Student: The target is a putative pterin-4-alpha-carbinolamine dehydratase from Cyanophyceae.

Target sequence: MATPAPLSKEELNVALSQISDWSIKDGKLHRQFQFASFVEAFGFMSSVALVAEAAGHHPEWFNVYNRVTIDLTTHDAGGITSKDIELASKVDKLAK

Starting antibody Fv: VH: QVQLQQSGTELVMPGASVKMSCKASGYTFILDDMHWVKQRPGQGLEWIGSIFLSNGRISHNEKFKGKATLTVDESSSTAYMQLSSLTSEDSAVYFCSRESLVDENSNYWGQGTSVTVSS VL: DIVLTQSPAILSVSPGERVSFSCRASQNVLKFLHWYQQRTNESPRLIIKYAKDLQSGIPSRFSGSGSGTDFTLSINSVESEDIADYYCQQEFGLPRTFGGGTKLELK

Co-folded model of the target and the binder:
Amino acid sequence: MATPAPLSKEELNVALSQISDWSIKDGKLHRQFQFASFVEAFGFMSSVALVAEAAGHHPEWFNVYNRVTIDLTTHDAGGITSKDIELASKVDKLAK
Amino acid sequence: QVQLQQSGTELVMPGASVKMSCKASGYTFILDDMHWVKQRPGQGLEWIGSIFLSNGRISHNEKFKGKATLTVDESSSTAYMQLSSLTSEDSAVYFCSRESLVDENSNYWGQGTSVTVSS
Amino acid sequence: DIVLTQSPAILSVSPGERVSFSCRASQNVLKFLHWYQQRTNESPRLIIKYAKDLQSGIPSRFSGSGSGTDFTLSINSVESEDIADYYCQQEFGLPRTFGGGTKLELK
């Protein structure tokens, strides 16, 4: 499947209005999550891993105890694409 | 293969409430949304809202926020929708629809629950 | 709310003809536009996801195209089983919204 083109600034602004807890940091979609415990953070990451693998699109992320930081970008496109927006939306559902 | 079985036809009086169910059977992955959709004759389809089955996260169409209440019974994999303060505008067929976050070909619909609000 | 406008309201065609359904969004929805088929007295059935992705079990005569605000569903050779109402639906913004539908009927 062909790599989608990077979103224009206008398209990105429109997309961010729908995923308002995400921001742009260093050219990537960025969000930090905090959970009540490490186990909950790990469970969240495990669910994100399943969703990411099914989509064939994976986050850059790290975890310290109950905090998970996620950055999304499409390396082959050199920027943020609709694949990143789609994954961000799904990640938000997993983070209740 | 997942099947969605919805509760039966409801004949109700104006001002009453009705609670309908949507039960999933077959293999069910917990990374699923249950959506509810209204269809009045000749008026197409209208999204009511959704509930994420594993954690209860709700997304509502604001038009239905005071009308429809979405819940899930974790032990039976059954989603519920309660409609309150019924009027003739609520007479419709109501569908549940299951979507998976991990299977893009997984979009299943129940058979619909018909609600008729009569005087 | 994002309004989806489908045209025409009714398509009358002969078997074997190519037919196209139009859906126009009131704002940019990127690729987050889906197509449903609903036969008389049946539940809706997802046929195209993300503008172009044909769903499992849907005949290859169905295809989707477009992005942004203008989307097209096509059937390259209509069969009698294709007689149904067709709806576009966007999932870019909340609430999700459906178009008003296009009825496909045989001449």
């Amino acid at each position: 499947m062909a790599t989608p083109a990077p979103l224009s600034k206008e398209e990105l602004n429109v997309a961010l209005s729908q995923i308002s807890d995400w921001s742009i940091k260093d050219g990537k979609l960025h969000r930090q999550f905090q959970f009540a415990s490490f186990v909950e953070a790990f469970g969240f990451m495990s669910s994100v891993a399943l969703v990411a693998e099914a989509a064939g699109h994976h986050p850059e992320w790290f975890n310290v105890y109950n905090r998970v930081t996620i950055d999304l970008t499409t390396h082959d496109a050199g920027g943020i694409t609709s694949k990143d927006i789609e994954l961000a939306s799904k990640v938000d559902k997993l983070a209740k | 293969q997942v099947q969605l079985q919805q509760s039966g036809t409801e004949l109700v009086m104006p001002g009453a409430s009705v609670k309908m169910s949507c039960k999933a059977s077959g293999y069910t992955f917990i990374l699923d949304d249950m959506h509810w959709v209204k269809q009045r004759p000749g008026q197409g389809l209208e999204w009511i809202g959704s509930i994420f089955l594993s954690n209860g996260r709700i997304s509502h169409n604001e038009k239905f926020k005071g009308k429809a209440t979405l819940t899930v019974d974790e032990s039976s994999s059954t989603a519920y929708m309660q409609l309150s303060s019924l009027t003739s505008e609520d007479s419709a067929v109501y569908f549940c629809s299951r979507e998976s976050l991990v299977d893009e070909n997984s979009n299943y619909w129940g058979q619909g629950t018909s609600v008729t609000v009569s005087s | 709310d994002i309004v989806l406008t489908q045209s025409p309201a009714i398509l009358s065609v002969s078997p074997g003809e190519r037919v196209s359904f139009s859906c126009r969004a009131s704002q940019n929805v990127l690729k987050f536009l889906h197509w449903y088929q609903q036969r008389t007295n049946e539940s809706p059935r997802l046929i195209i996801k993300y503008a172009k992705d044909l769903q499992s079990g849907i005949p290859s005569r169905f295809s989707g195209s477009g992005s942004g605000t203008d989307f097209t569903l096509s059937i390259n050779s209509v069969e009698s089983e294709d007689i149904a109402d067709y709806y576009c639906q966007q999932e870019f913004g909340l609430p999700r919204t459906f178009g008003g539908g296009t009825k496909l009927e045989l001449k």

Tutor: All structures and binding effects here are computed estimates, with no experimental test behind them.

Student: Numbering sequentially along each chain, take heavy E to S at position 104, with light K to F at position 31, F to L at position 92 and R to P at position 96. True or false: these weaken binding.

Tutor: False; predicted binding barely shifts, so the start remains the current lead. Two salt bridges vanish, heavy E104 to target K90 and light K31 to target E86. Light 92 keeps target Q18 but loses V14 and A15. Removing like-charge pairs, heavy E104 near target E86 and light R96 near target K93, may compensate.

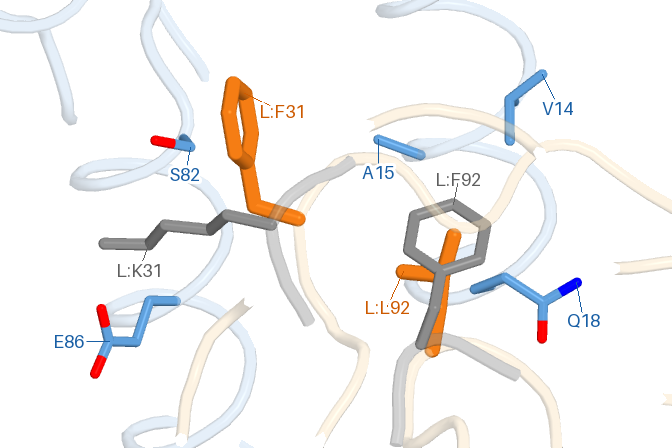
Light F to L at position 92 and K to F at position 31, with old side chains gray, new ones orange, and target V14, A15, Q18, S82 and E86 blue. Here and below, any dashes link polar atoms that lie close in one sampled model; a bond that most other predictions lack is treated as absent in the text.

Student: Say we introduce light G to A at position 93. Gain, loss, or no real change?

Tutor: No real change is predicted, and the current lead stays. The added methyl rests against target Q18, which glycine only grazes, while light Y50 loses its hydrogen bond to target E86.

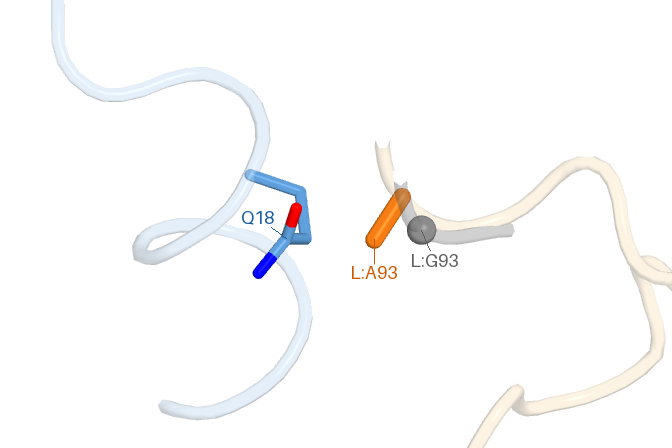
Light G to A at position 93, with target Q18.

Student: Would it bind better or worse after heavy F to E at position 52 and R to Y at position 57?

Tutor: Far worse, by prediction. Heavy F52 lies against target K93 and L94, and heavy R57 hydrogen-bonds to the target D92 backbone. The variant cannot be placed reliably. A carboxylate may suit that greasy contact poorly, but either replacement could be responsible.

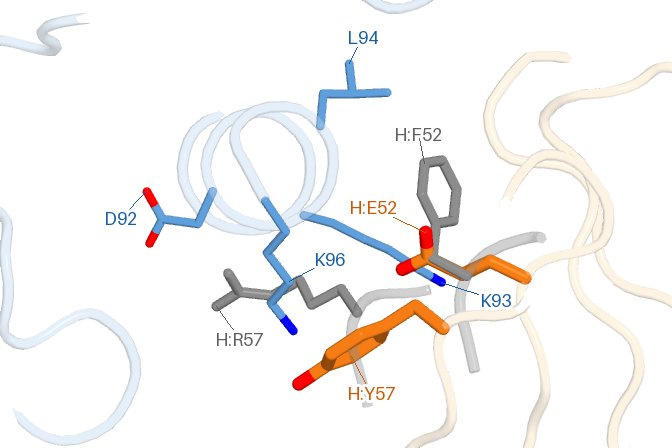
Heavy R to Y at position 57 and F to E at position 52, with target D92, K93, L94 and K96.

Student: Real talk, are light F to Y at position 32 and F to L at position 92 bad news?

Tutor: No, good news: predicted binding rises, and this becomes the current lead. Light 32 gives up target I85 but stays against E86, where its new hydroxyl allows a hydrogen bond as light Y50 loses its own. Light L92 keeps only target Q18, while light L30 picks up target V14. The new bond may help, though the replacements are not tested separately.

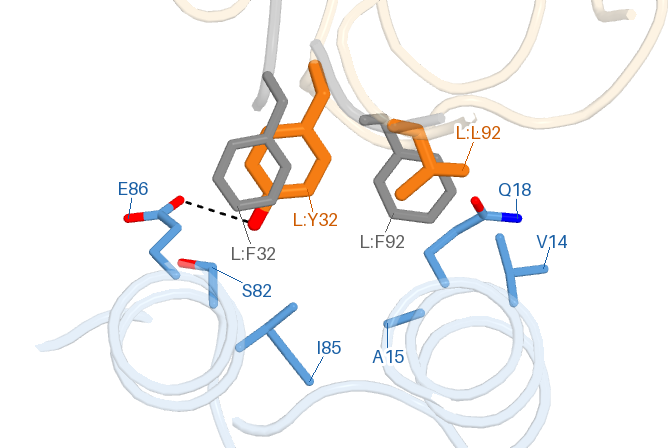
Light F to Y at position 32 and F to L at position 92, with target V14, A15, Q18, S82, I85 and E86.

Student: This step combines heavy F to L at position 52, S to I at position 54 and R to F at position 57 with light G to A at position 93. True or false: binding weakens.

Tutor: False, it is predicted to strengthen, and all four enter the current lead. Heavy 52 shifts from target L94 to K93. Heavy F57 lacks arginine's bond to target D92 but still lies along K93 and K96, whose long carbon chains can suit a ring. Heavy I54 merely brushes target S47, as light A93 does target Q18. Heavy L101 gains a backbone hydrogen bond to target K90 while losing V51 and K93. No single replacement can take the credit.

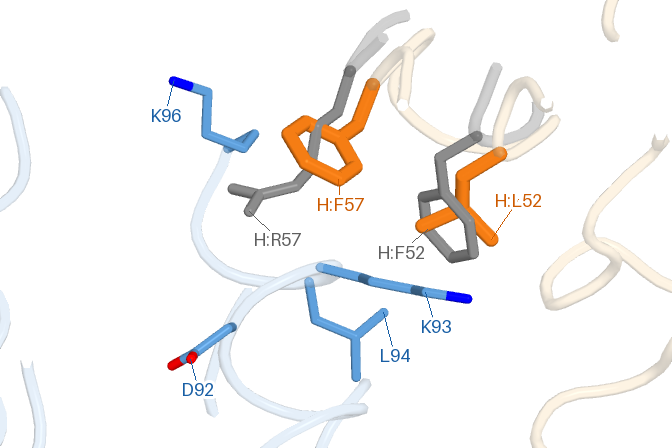
Heavy R to F at position 57 and F to L at position 52, with target D92, K93, L94 and K96.

Student: Suppose we make heavy L to R at position 52. Gain, loss, or no real change?

Tutor: A large predicted loss, leaving no trustworthy arrangement of the complex. Leucine sits against target K93, so arginine would probably bring bulk and positive charge up to an already positive residue.

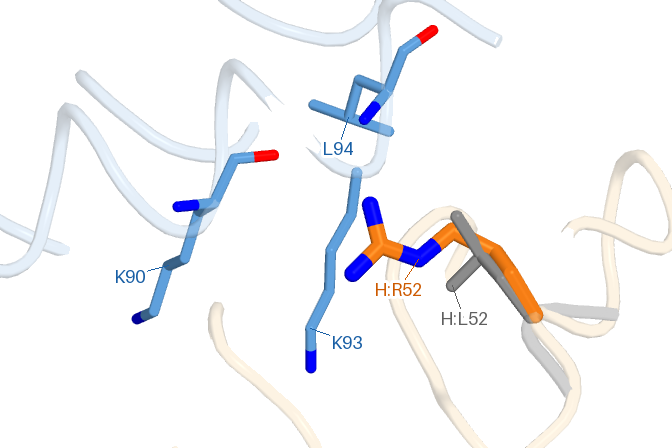
Heavy L to R at position 52, overlaid on the earlier design's pose, with target K90, K93 and L94.

Student: Is binding better or worse after light L to G at position 30 and A to E at position 93?

Tutor: Far worse in the model, with the binder's placement uncertain. Light L30 contacts target E11 and V14, and glycine has no side chain to do that. Light A93 only skims target Q18, but a new charge there could also hurt.

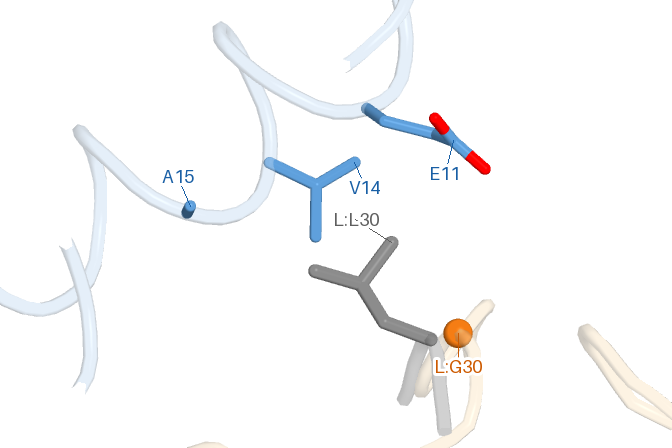
Light L to G at position 30, overlaid on the earlier design's pose, with target E11, V14 and A15.

Student: Are light Y to S at position 32 and L to F at position 92 bad news for binding?

Tutor: Yes, predicted binding suffers badly, and no dependable pose emerges. Serine is probably too short to reproduce tyrosine's packing and hydrogen bond with target E86. Light L92 now touches target V14 and Q18, but phenylalanine does so in the starting design, so suspicion falls mainly on serine.

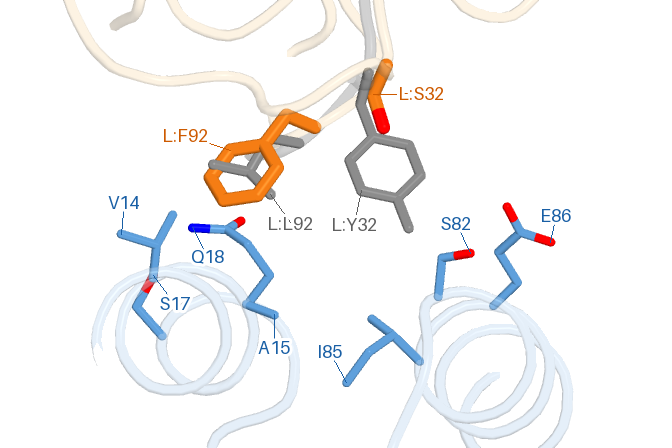
Light L to F at position 92 and Y to S at position 32, with target V14, A15, S17, Q18, S82, I85 and E86.

Student: True or false: heavy D to E at position 33 makes a weaker binder.

Tutor: False, it is predicted to be stronger, and becomes the current lead. The salt bridge to target K93 persists, and glutamate also nestles against that lysine, plausibly thanks to its extra methylene. Light R96 also no longer holds its like charge close to target K93.

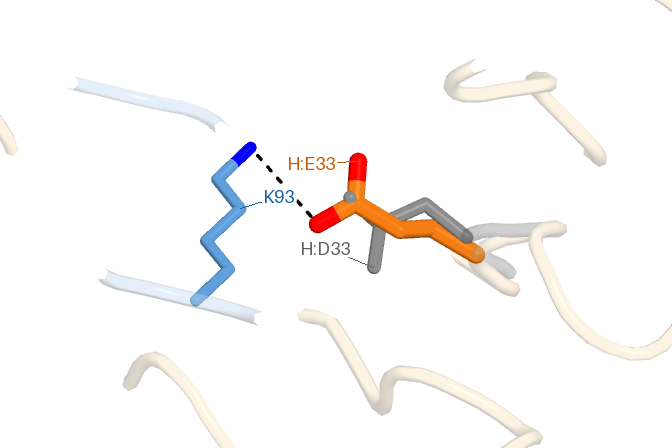
Heavy D to E at position 33, with target K93.

Student: Say we put in heavy L to F at position 31 and V to L at position 102. Gain, loss, or no real change?

Tutor: No real change is expected, so neither is kept. Heavy 31 extends from target L50 to S47, V51 and L94 as well, and heavy 102 adds target L50 to V51 and A54. The contacts do not explain why the extra packing brings no benefit.

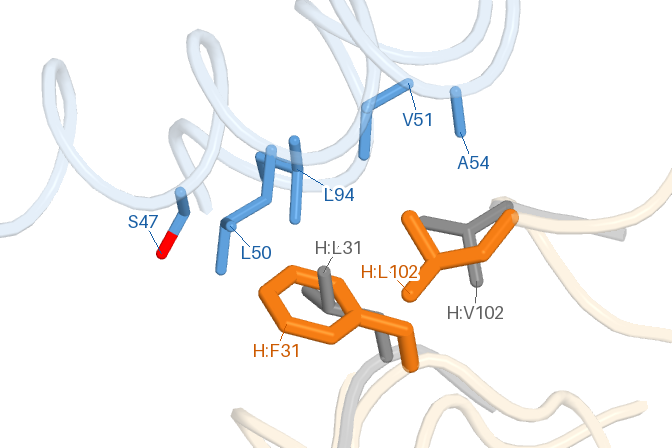
Heavy L to F at position 31 and V to L at position 102, with target S47, L50, V51, A54 and L94.

Student: Would it bind better or worse with heavy L to F at position 52 and light L to I at position 94?

Tutor: Worse, the prediction says. Heavy F52 reaches target L94 as well as K93, but heavy F57 loses its contact with that lysine, so the two rings may compete for room. Light 94 hardly meets target Q18 either way, though it could still contribute.

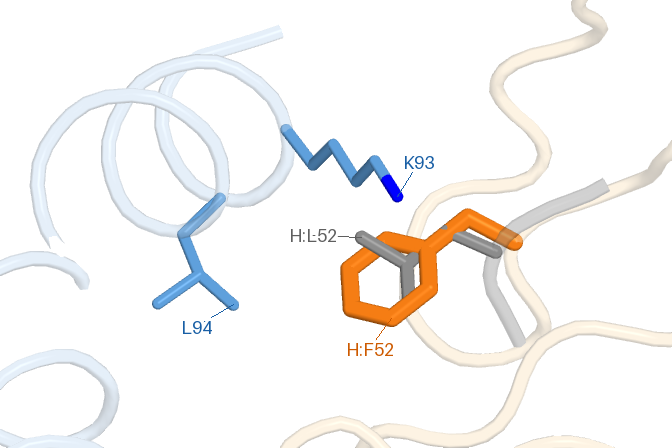
Heavy L to F at position 52, with target K93 and L94.

Student: Frankly, is heavy L to T at position 101 bad news?

Tutor: Yes, modelled binding suffers. Leucine fits against target K90 and L94, with a backbone hydrogen bond to K90. Threonine holds no lasting contact, presumably being too short and polar for that spot.

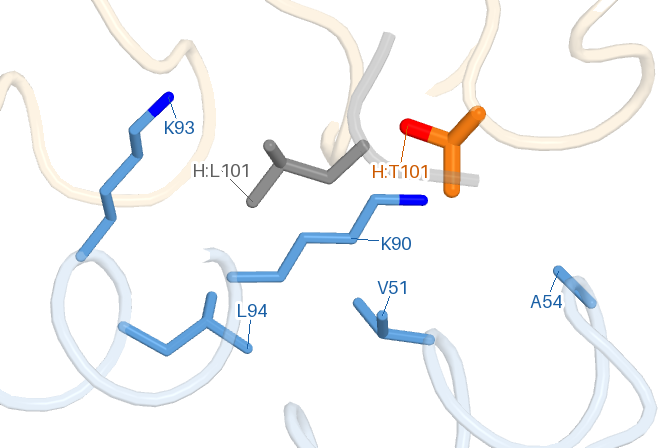
Heavy L to T at position 101, with target V51, A54, K90, K93 and L94.

Student: True or false: light K to Y at position 31 weakens binding.

Tutor: True, it is predicted to weaken. Tyrosine touches and hydrogen-bonds to target S82, which apparently does not repay the lost salt bridge to E86. The first step loses that bridge without a net penalty, but its other replacements may mask the cost.

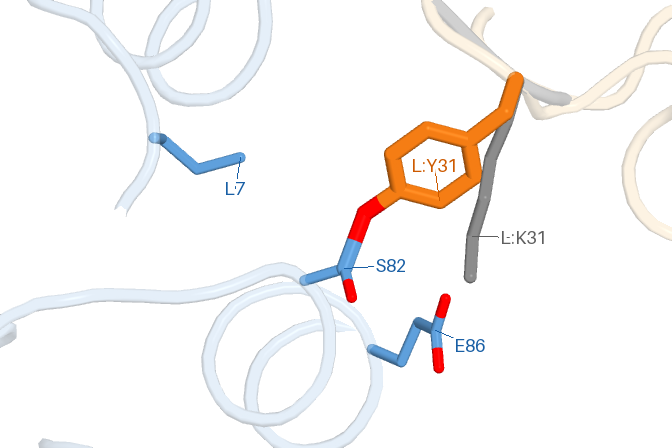
Light K to Y at position 31, with target L7, S82 and E86.

Student: Imagine heavy F to W at position 57 with light L to K at position 30. Gain, loss, or no real change?

Tutor: A large computed loss, with no convincing pose. Tryptophan may be too bulky where heavy F57 meets target K93 and K96. Lysine might seem suited to target E11, but it replaces a leucine that also covers the nonpolar V14. Either could be at fault.

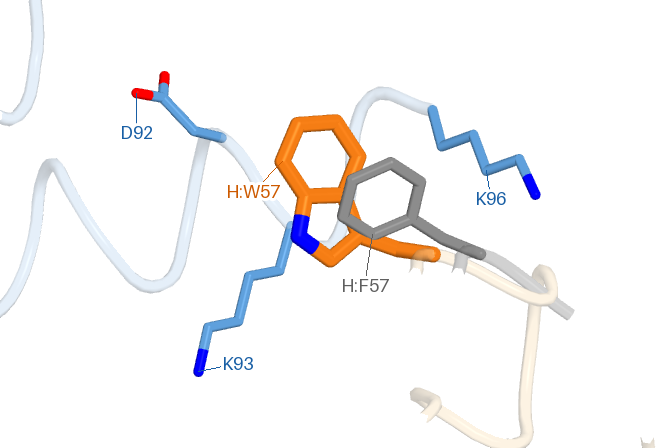
Heavy F to W at position 57, with target D92, K93 and K96.

Student: Better or worse after heavy F to Y at position 29 and light L to R at position 92?

Tutor: Far worse, as modelled. Light R92 keeps target V14 and hydrogen-bonds to S17, but loses Q18. Heavy 29 loses its faint touch on target L50. These modest changes do not readily explain so large a drop.

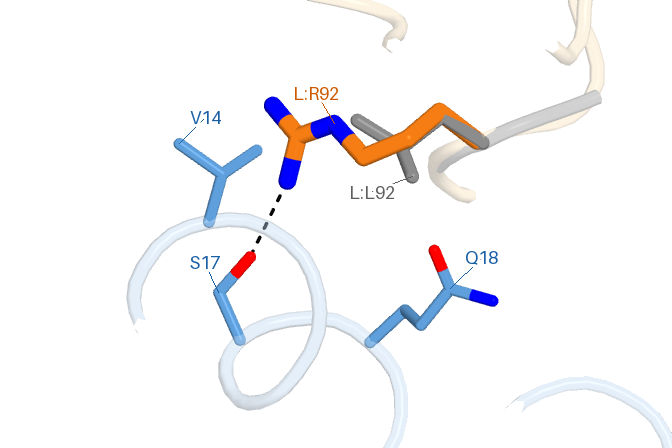
Light L to R at position 92, with target V14, S17 and Q18.

Student: Which design is best overall?

Tutor: The current lead, carrying the replacements from steps four, five and nine. It is predicted to bind far better than the start, with a confidently modelled interface.

Its sequence: VH: QVQLQQSGTELVMPGASVKMSCKASGYTFILDEMHWVKQRPGQGLEWIGSILLINGFISHNEKFKGKATLTVDESSSTAYMQLSSLTSEDSAVYFCSRESLVDENSNYWGQGTSVTVSS VL: DIVLTQSPAILSVSPGERVSFSCRASQNVLKYLHWYQQRTNESPRLIIKYAKDLQSGIPSRFSGSGSGTDFTLSINSVESEDIADYYCQQELALPRTFGGGTKLELK

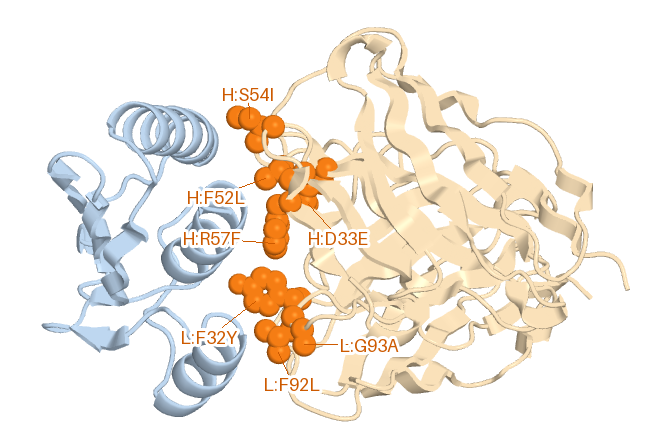
The whole final complex, with the target pale blue, the binder pale orange, and side chains that differ from the start as orange spheres.

Student: What does this target want from a binder?

Tutor: The predictions favor surrounding its charged residues with both an opposite charge and close packing. For target K93, that means glutamate at heavy 33, beside the nonpolar heavy L52 and F57. For target E86, it means lysine at light 31 and a hydrogen-bonding ring at light 32. They also favor leucines: at heavy 101 against target K90 and L94, and at light 30 and 92 around target V14.

They argue against arginine at heavy 52, threonine at heavy 101 and tyrosine at light 31. On the less certain evidence of combined replacements, avoid an acid at heavy 52, tryptophan at heavy 57, small residues at light 30 or 32, and positive charge at light 30 or 92. Extra bulk at heavy 31 and 102 brings no predicted gain.